Biochemist: The target is a DUF2251 domain-containing protein from Mycobacteriales.

Target sequence: MSWFHPVEEHQVGAILGYQDEYPGTRYLIAFADGESYVCVYFTSYESENGGEVGVEMYDPEYDEFYVVSFDIVGVIANGNWRYNDTLSVDYRDFPVKITDVDTGATIYPESATTR

Starting minibinder: GEAIRRLVRLASKVLVQSRAARKRNGDVESARPTYQDLLEVLAKLVDEHLPALEPGIDEAARLLDVMIERDGIDPELASRARRAIAEAREEARQ

The two are predicted to dock like this:
Amino acid sequence: MSWFHPVEEHQVGAILGYQDEYPGTRYLIAFADGESYVCVYFTSYESENGGEVGVEMYDPEYDEFYVVSFDIVGVIANGNWRYNDTLSVDYRDFPVKITDVDTGATIYPESATTR
Amino acid sequence: GEAIRRLVRLASKVLVQSRAARKRNGDVESARPTYQDLLEVLAKLVDEHLPALEPGIDEAARLLDVMIERDGIDPELASRARRAIAEAREEARQ
């Protein structure tokens, strides 16, 4: 799979790899500001910042990235920022931790294994 | 092509807005078959393995119109999605 940004392999890519192996996972998604949600996967797609005011495809600020969209099925800690219904994540403001609620496995950050 | 790729991206954005709106209203289950159909046709368009693209574009257009009409989709996103449909149809005729 080709990523628009190398970091995506270890962010969105970690989610997509886990989802492929374990469909139906309940994800605990936590953000740096303390917001956290229990979510289930809905879909993923390639996206862009095109159509925002002043950003066109040939603009130097034009950007492309992968998005994973979730349904929120539980709010553990909320704020004014993430909503009560759906949650989309991409590389621009990625969660700090994602775990499988049922098994306790850490999906993100990925474990480093060095030999 | 590029017009198909843009249609798929904009359709995905409409789909996500539609689902968010329906979750707020507690009505997501009635739209589940529409979401499943749209996701399936978009996957086929991305692969470009259809013998002709225009039927897939037409199906995506029908499903998108249902969402745009019913779910309070952002007017600018709706306009971009409809323009992407027109551009994809034109590309498919080439």

All structures and binding outcomes here are computed predictions, not measurements.

What happens when binder lysine 13 changes to arginine?

Structural biologist: Lys13, in helix 1, hydrogen-bonds to the backbone of target Glu48. The variant is predicted to bind worse. It has no reliable placement on the target, so contacts cannot explain why.

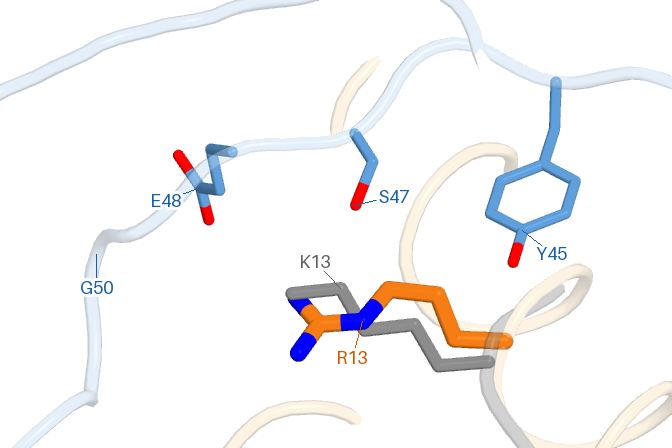
Lysine 13 (gray) to arginine (orange), with target Tyr45, Ser47, Glu48 and Gly50 in blue. Throughout, dashed lines are the polar contacts of just the one model drawn; the text goes by what most predictions agree on, which may be fewer bonds.

Biochemist: What about serine 12 to tyrosine, next door?

Structural biologist: Ser12 rests against target Tyr45. The modelled interface improves, making this variant the baseline. Tyr12 reaches both Thr43 and Tyr45 on the target, although binder Arg9 stops packing against target Glu46. The broad ring probably covers more of the strand surface.

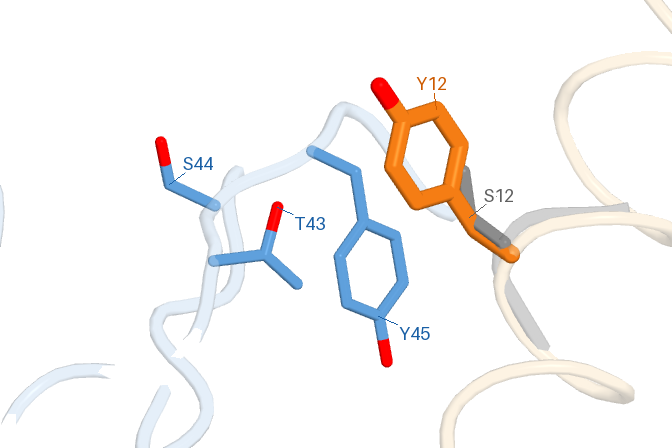
Serine 12 to tyrosine, beside target Thr43, Ser44 and Tyr45.

Biochemist: And arginine 24 to asparagine, farther along helix 1?

Structural biologist: Arg24 lies against target Asp85 and forms a salt bridge with it. Computed binding goes down. Asn24 offers only a backbone hydrogen bond to Asp85, probably a poor substitute for the charge pair.

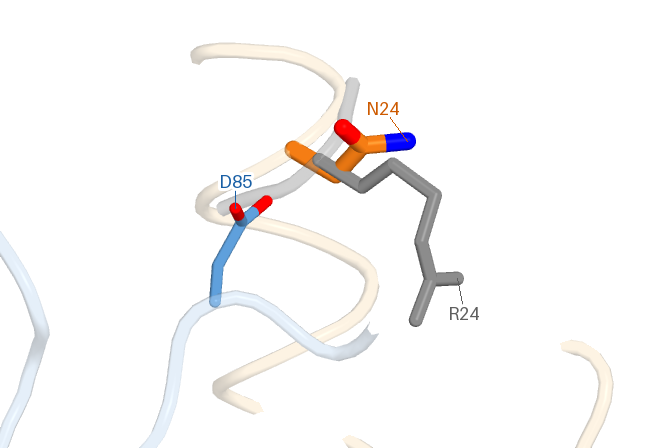
Arginine 24 to asparagine, near target Asp85.

Biochemist: How does arginine 9 to glutamate fare?

Structural biologist: Arg9, in helix 1, forms salt bridges with target Glu46 and Glu64. This variant is a far poorer predicted binder, with no dependable bound arrangement. Those glutamates likely repel the new negative charge.

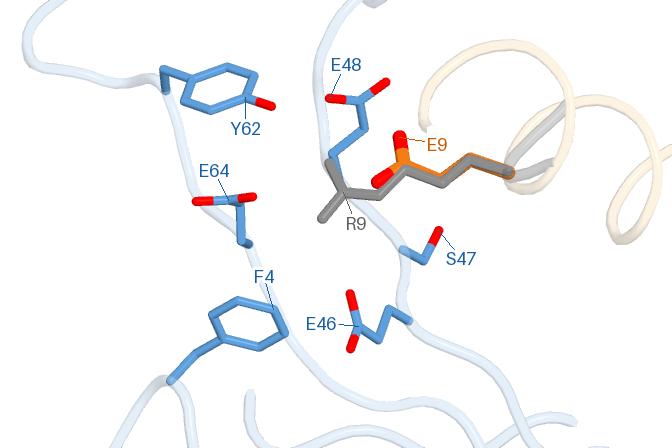
Arginine 9 to glutamate, overlaid on the baseline pose near target Glu46, Glu48 and Glu64.

Biochemist: Suppose tyrosine 12 to phenylalanine comes with arginine 24 to glutamate?

Structural biologist: Tyr12 covers target Thr43 and Tyr45, while Arg24 pairs with target Asp85. The modelled interface deteriorates. Phe12 keeps the ring's contacts, but Glu24 only grazes Asp85. Charge repulsion is plausible, though the missing hydroxyl could also matter.

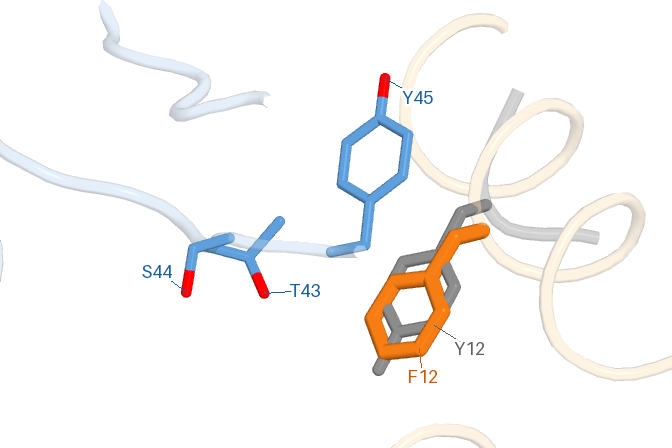
Tyrosine 12 to phenylalanine, with target Thr43, Ser44 and Tyr45.

Biochemist: What does arginine 5 to tyrosine do?

Structural biologist: Arg5, early in helix 1, just brushes target Glu46. Predicted binding is about the same, so the baseline stays. Tyr5 packs against Glu46 and hydrogen-bonds to it, but these contacts bring no evident benefit.

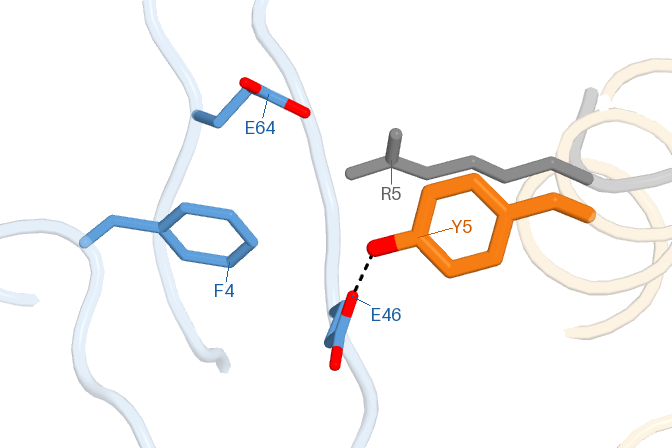
Arginine 5 to tyrosine, near target Phe4, Glu46 and Glu64.

Biochemist: And arginine 9 to tyrosine?

Structural biologist: Arg9 bridges target Glu46 and Glu64. Computed binding goes down sharply, and no convincing docking emerges. As with glutamate, losing the positive charge beside this acidic patch is the likely cause.

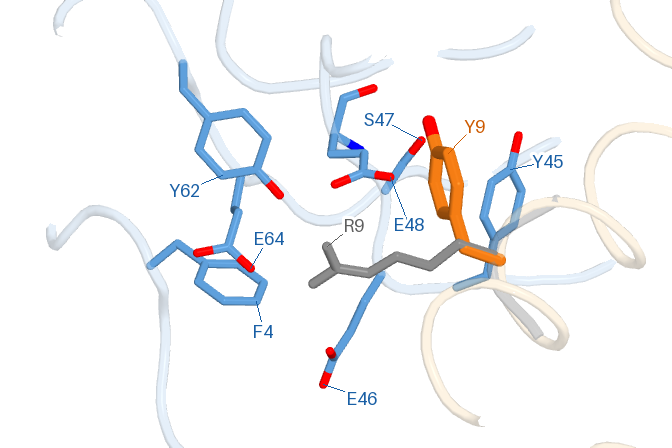
Arginine 9 to tyrosine, superimposed on the baseline pose beside target Glu46, Glu48 and Glu64.

Biochemist: What comes of valine 16 to glutamine?

Structural biologist: Val16, midway along helix 1, touches target Tyr45. Predicted binding hardly changes, and valine stays. Gln16 keeps that contact and hydrogen-bonds to target Ser69. Binder Arg19 gains contacts with target Ser69 and Thr86, and binder Lys23 trades packing for a salt bridge with target Asp71. Binder Arg80, however, loses its hydrogen bond to the backbone of target Gly50. Gains and losses may cancel.

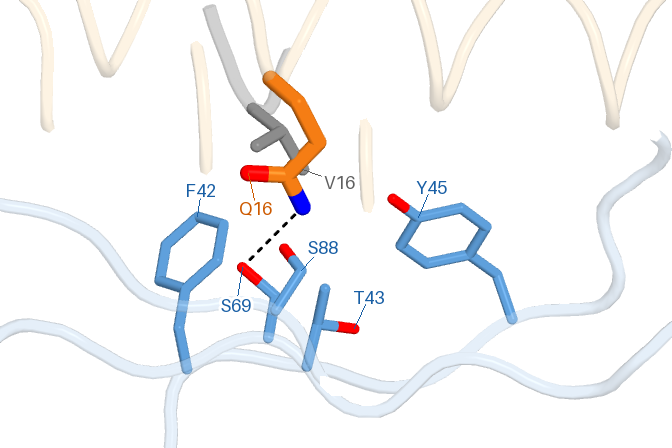
Valine 16 to glutamine, with target Tyr45, Ser69 and Ser88.

Biochemist: How about tyrosine 12 to isoleucine?

Structural biologist: Tyr12 spans target Thr43 and Tyr45. The variant is predicted to bind much more weakly, and its placement is uncertain. A shorter, branched side chain probably cannot reproduce the ring's flat contact.

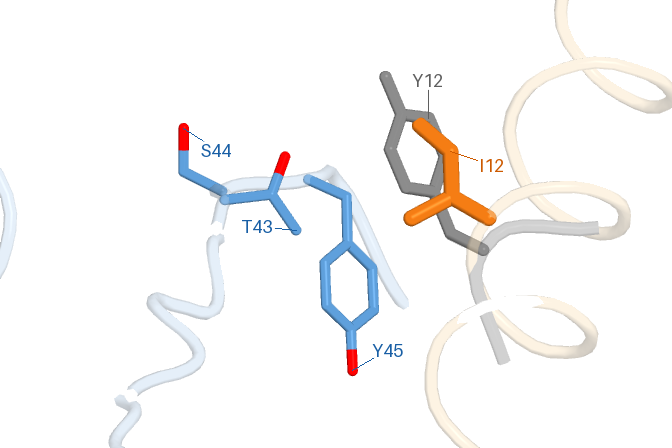
Tyrosine 12 to isoleucine, beside target Thr43, Ser44 and Tyr45.

Biochemist: What about arginine 9 to lysine together with lysine 23 to asparagine?

Structural biologist: Arg9 pairs with target Glu46 and Glu64, while Lys23, late in helix 1, leans on target Asp71 and Asp85. This is a better predicted binder, and both mutations enter the baseline. Lys9 keeps the Glu64 salt bridge and lies along target Glu46, Ser47 and Glu48. Asn23 hydrogen-bonds to Asp71 and still touches Asp85. Either site may fit better, but their contributions cannot be separated.

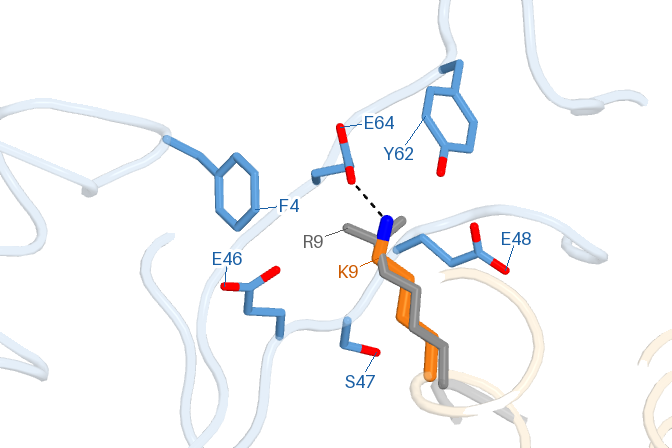
Arginine 9 to lysine, with target Glu46, Ser47, Glu48 and Glu64.

Biochemist: And tyrosine 12 to leucine with arginine 19 to serine?

Structural biologist: Tyr12 sits on target Thr43 and Tyr45. Arg19, also in helix 1, packs against target Phe42 and forms a salt bridge with Asp71. The modelled interface deteriorates badly, leaving no trustworthy pose. Losing the ring, the charge or both could be responsible.

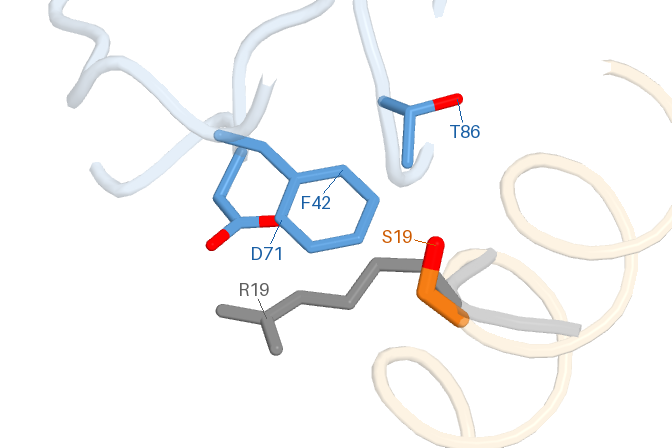
Arginine 19 to serine, overlaid on the baseline pose near target Phe42, Asp71 and Thr86.

Biochemist: What follows from valine 16 to threonine plus arginine 24 to isoleucine?

Structural biologist: In this baseline, Val16 contacts target Tyr45 and Arg24 rests on target Asp85. The variant is predicted to bind far worse. Thr16 scarcely reaches Tyr45, Ile24 makes no consistent contact, and binder Asn23 loses its hydrogen bond to target Asp71. This stretch of helix seems to loosen, though neither mutation can be blamed alone.

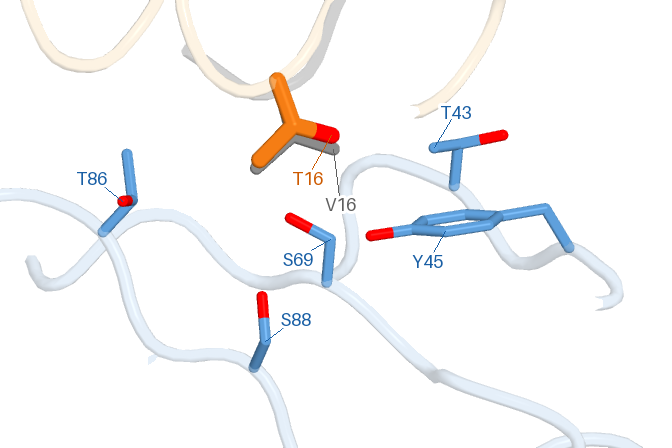
Valine 16 to threonine, near target Thr43, Tyr45 and Ser69.

Biochemist: And glutamate 2 to asparagine with alanine 20 to lysine?

Structural biologist: Glu2, in a loop, grazes target Met57, and Ala20, in helix 1, sits against target Thr86. Computed binding stays roughly level, so neither mutation is kept. Asn2 has no lasting contact and Lys20 meets target Asp85 instead, perhaps an even exchange.

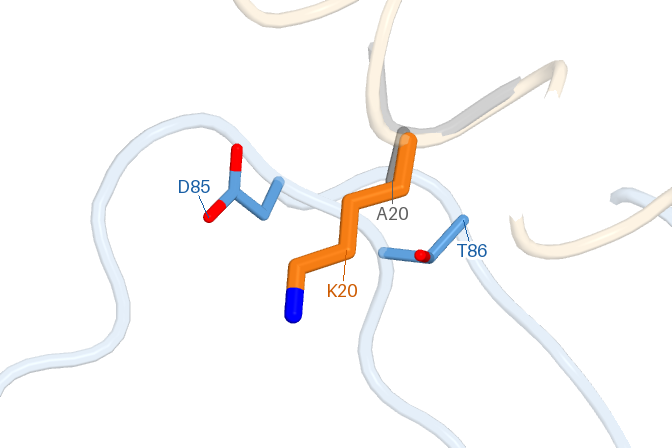
Alanine 20 to lysine, beside target Asp85 and Thr86.

Biochemist: What about alanine 20 to isoleucine, alone?

Structural biologist: Ala20 touches target Thr86, and this replacement is predicted to bind more weakly. Ile20 still meets Thr86, and binder Asn23 gains a hydrogen bond to that residue, so the contacts do not explain the decline.

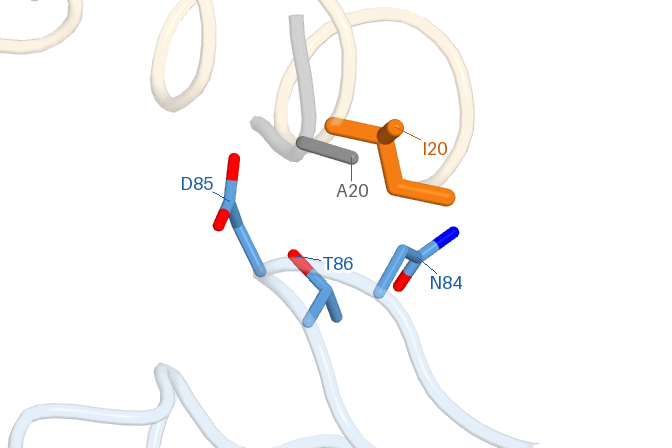
Alanine 20 to isoleucine, with target Asn84, Asp85 and Thr86.

Biochemist: How does asparagine 23 to leucine fare?

Structural biologist: Asn23 hydrogen-bonds to target Asp71 and touches Asp85. The variant is predicted to bind more tightly and becomes the baseline. Leu23 gives up the hydrogen bond and packs against both aspartates, suggesting that shape matters more here than polar pairing.

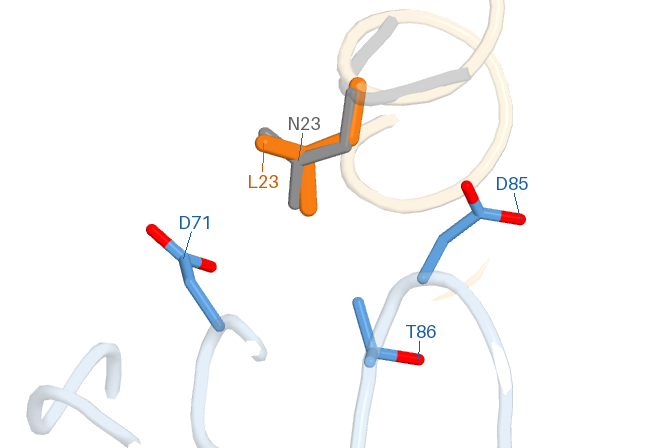
Asparagine 23 to leucine, near target Asp71, Asp85 and Thr86.

Biochemist: And tyrosine 12 to alanine?

Structural biologist: Tyr12 lies across target Thr43 and Tyr45. Computed binding goes down steeply. Ala12 reaches only Tyr45, supporting the idea that the ring's wider coverage matters.

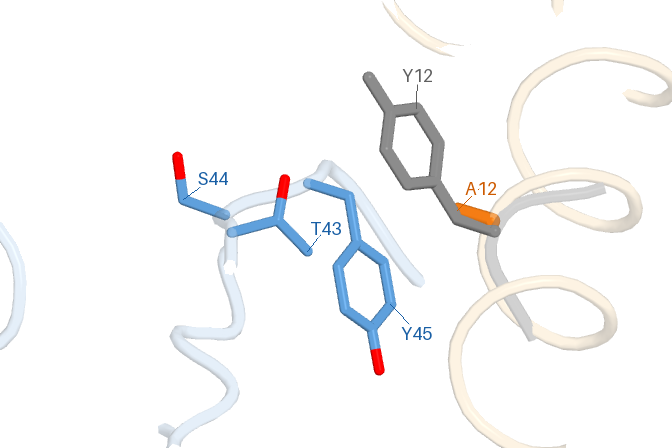
Tyrosine 12 to alanine, with target Thr43, Ser44 and Tyr45.

Biochemist: What if tyrosine 12 to serine accompanies arginine 19 to histidine?

Structural biologist: Tyr12 covers target Thr43 and Tyr45, while Arg19 touches target Phe42 and pairs with Asp71. The result is a much poorer predicted binder. Ser12 retains only Tyr45. His19 contacts Phe42 and Asp71, with a hydrogen bond replacing the salt bridge, and binder Lys13 loses its salt bridge to target Glu48. Reduced packing and lost charge pairs may both contribute.

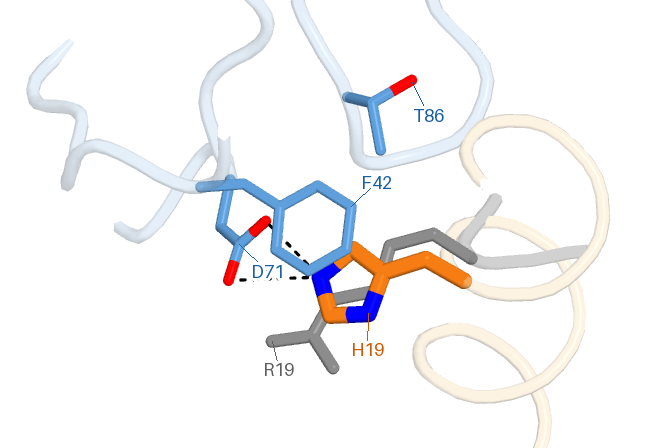
Arginine 19 to histidine, beside target Phe42, Asp71 and Thr86.

Biochemist: What does glutamate 76 to serine do, in the binder's helix 4?

Structural biologist: Glu76 has no persistent contact with the target. Predicted binding is essentially unchanged, and the baseline stands. Ser76 does not engage the target either, which probably explains why.

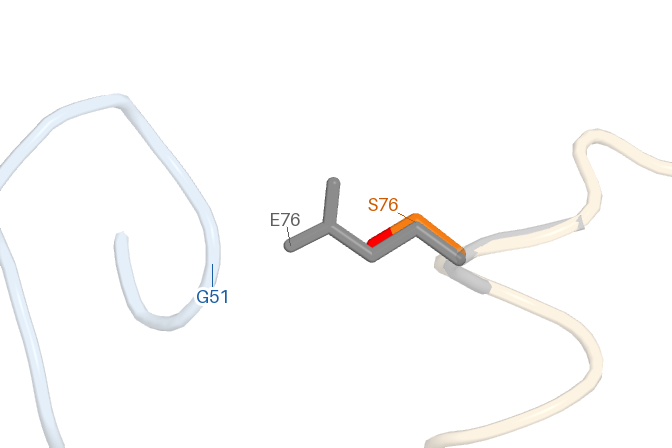
Glutamate 76 to serine, with target Gly51.

Biochemist: And alanine 86 to glycine, in the same helix?

Structural biologist: Binder Ala86 sits away from the target. Computed binding holds about steady, so alanine stays. Gly86 is likewise remote, and although binder Ala20 picks up contact with target Thr86, that seems to matter little.

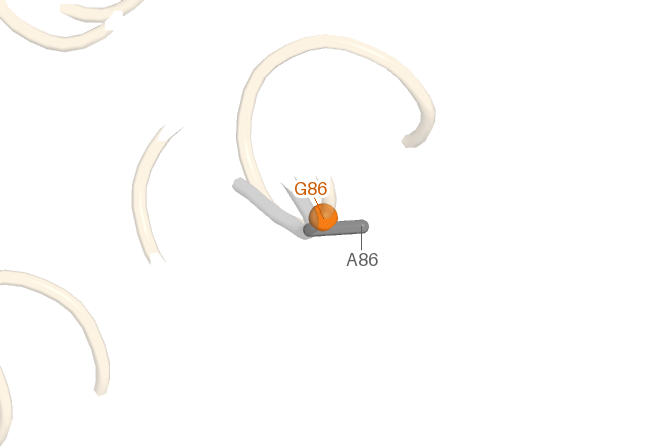
Alanine 86 to glycine, with no target residue close enough to show.

Biochemist: Which design comes out best overall?

Structural biologist: The one carrying serine 12 to tyrosine, arginine 9 to lysine, and lysine 23 to leucine by way of asparagine. It is predicted to bind far better than the starting design, with a confidently modelled interface.

Its sequence: GEAIRRLVKLAYKVLVQSRAARLRNGDVESARPTYQDLLEVLAKLVDEHLPALEPGIDEAARLLDVMIERDGIDPELASRARRAIAEAREEARQ

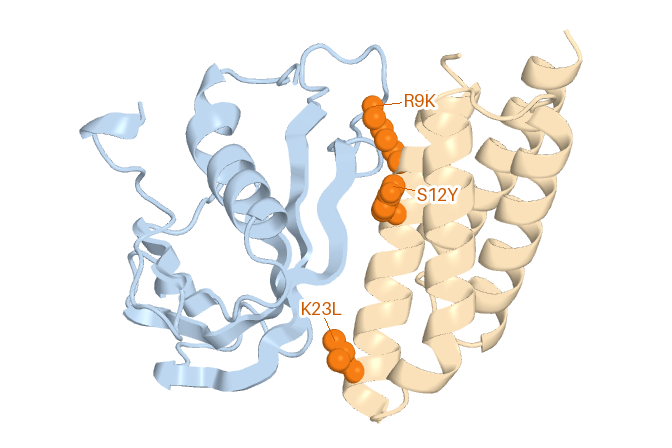
The final complex, with the target pale blue, the binder pale orange and side chains that differ from the start as orange spheres.

Biochemist: So what does this target want from a binder?

Structural biologist: The predictions favor a helix that packs against the target's strands and offers positive charges to the surrounding acids. At the center, binder Tyr12 spreads its ring over target Thr43 and Tyr45. Binder Val16 also meets Tyr45, with glutamine tolerated there, while binder Leu15 and Tyr35 rest on target Phe42.

Around that center, binder Lys9, Lys13, Arg19 and Arg24 pair with target Glu64, Glu48, Asp71 and Asp85, respectively, and binder Arg80 also pairs with Glu48. At binder position 23, leucine is favored over asparagine despite the acidic neighbors.

On the binder, the predictions argue against small or aliphatic residues at 12, losing the positive charge at 9 or 24, arginine at 13 and isoleucine at 20. Keeping Arg19 looks prudent too, although its replacements appear only alongside the loss of Tyr12.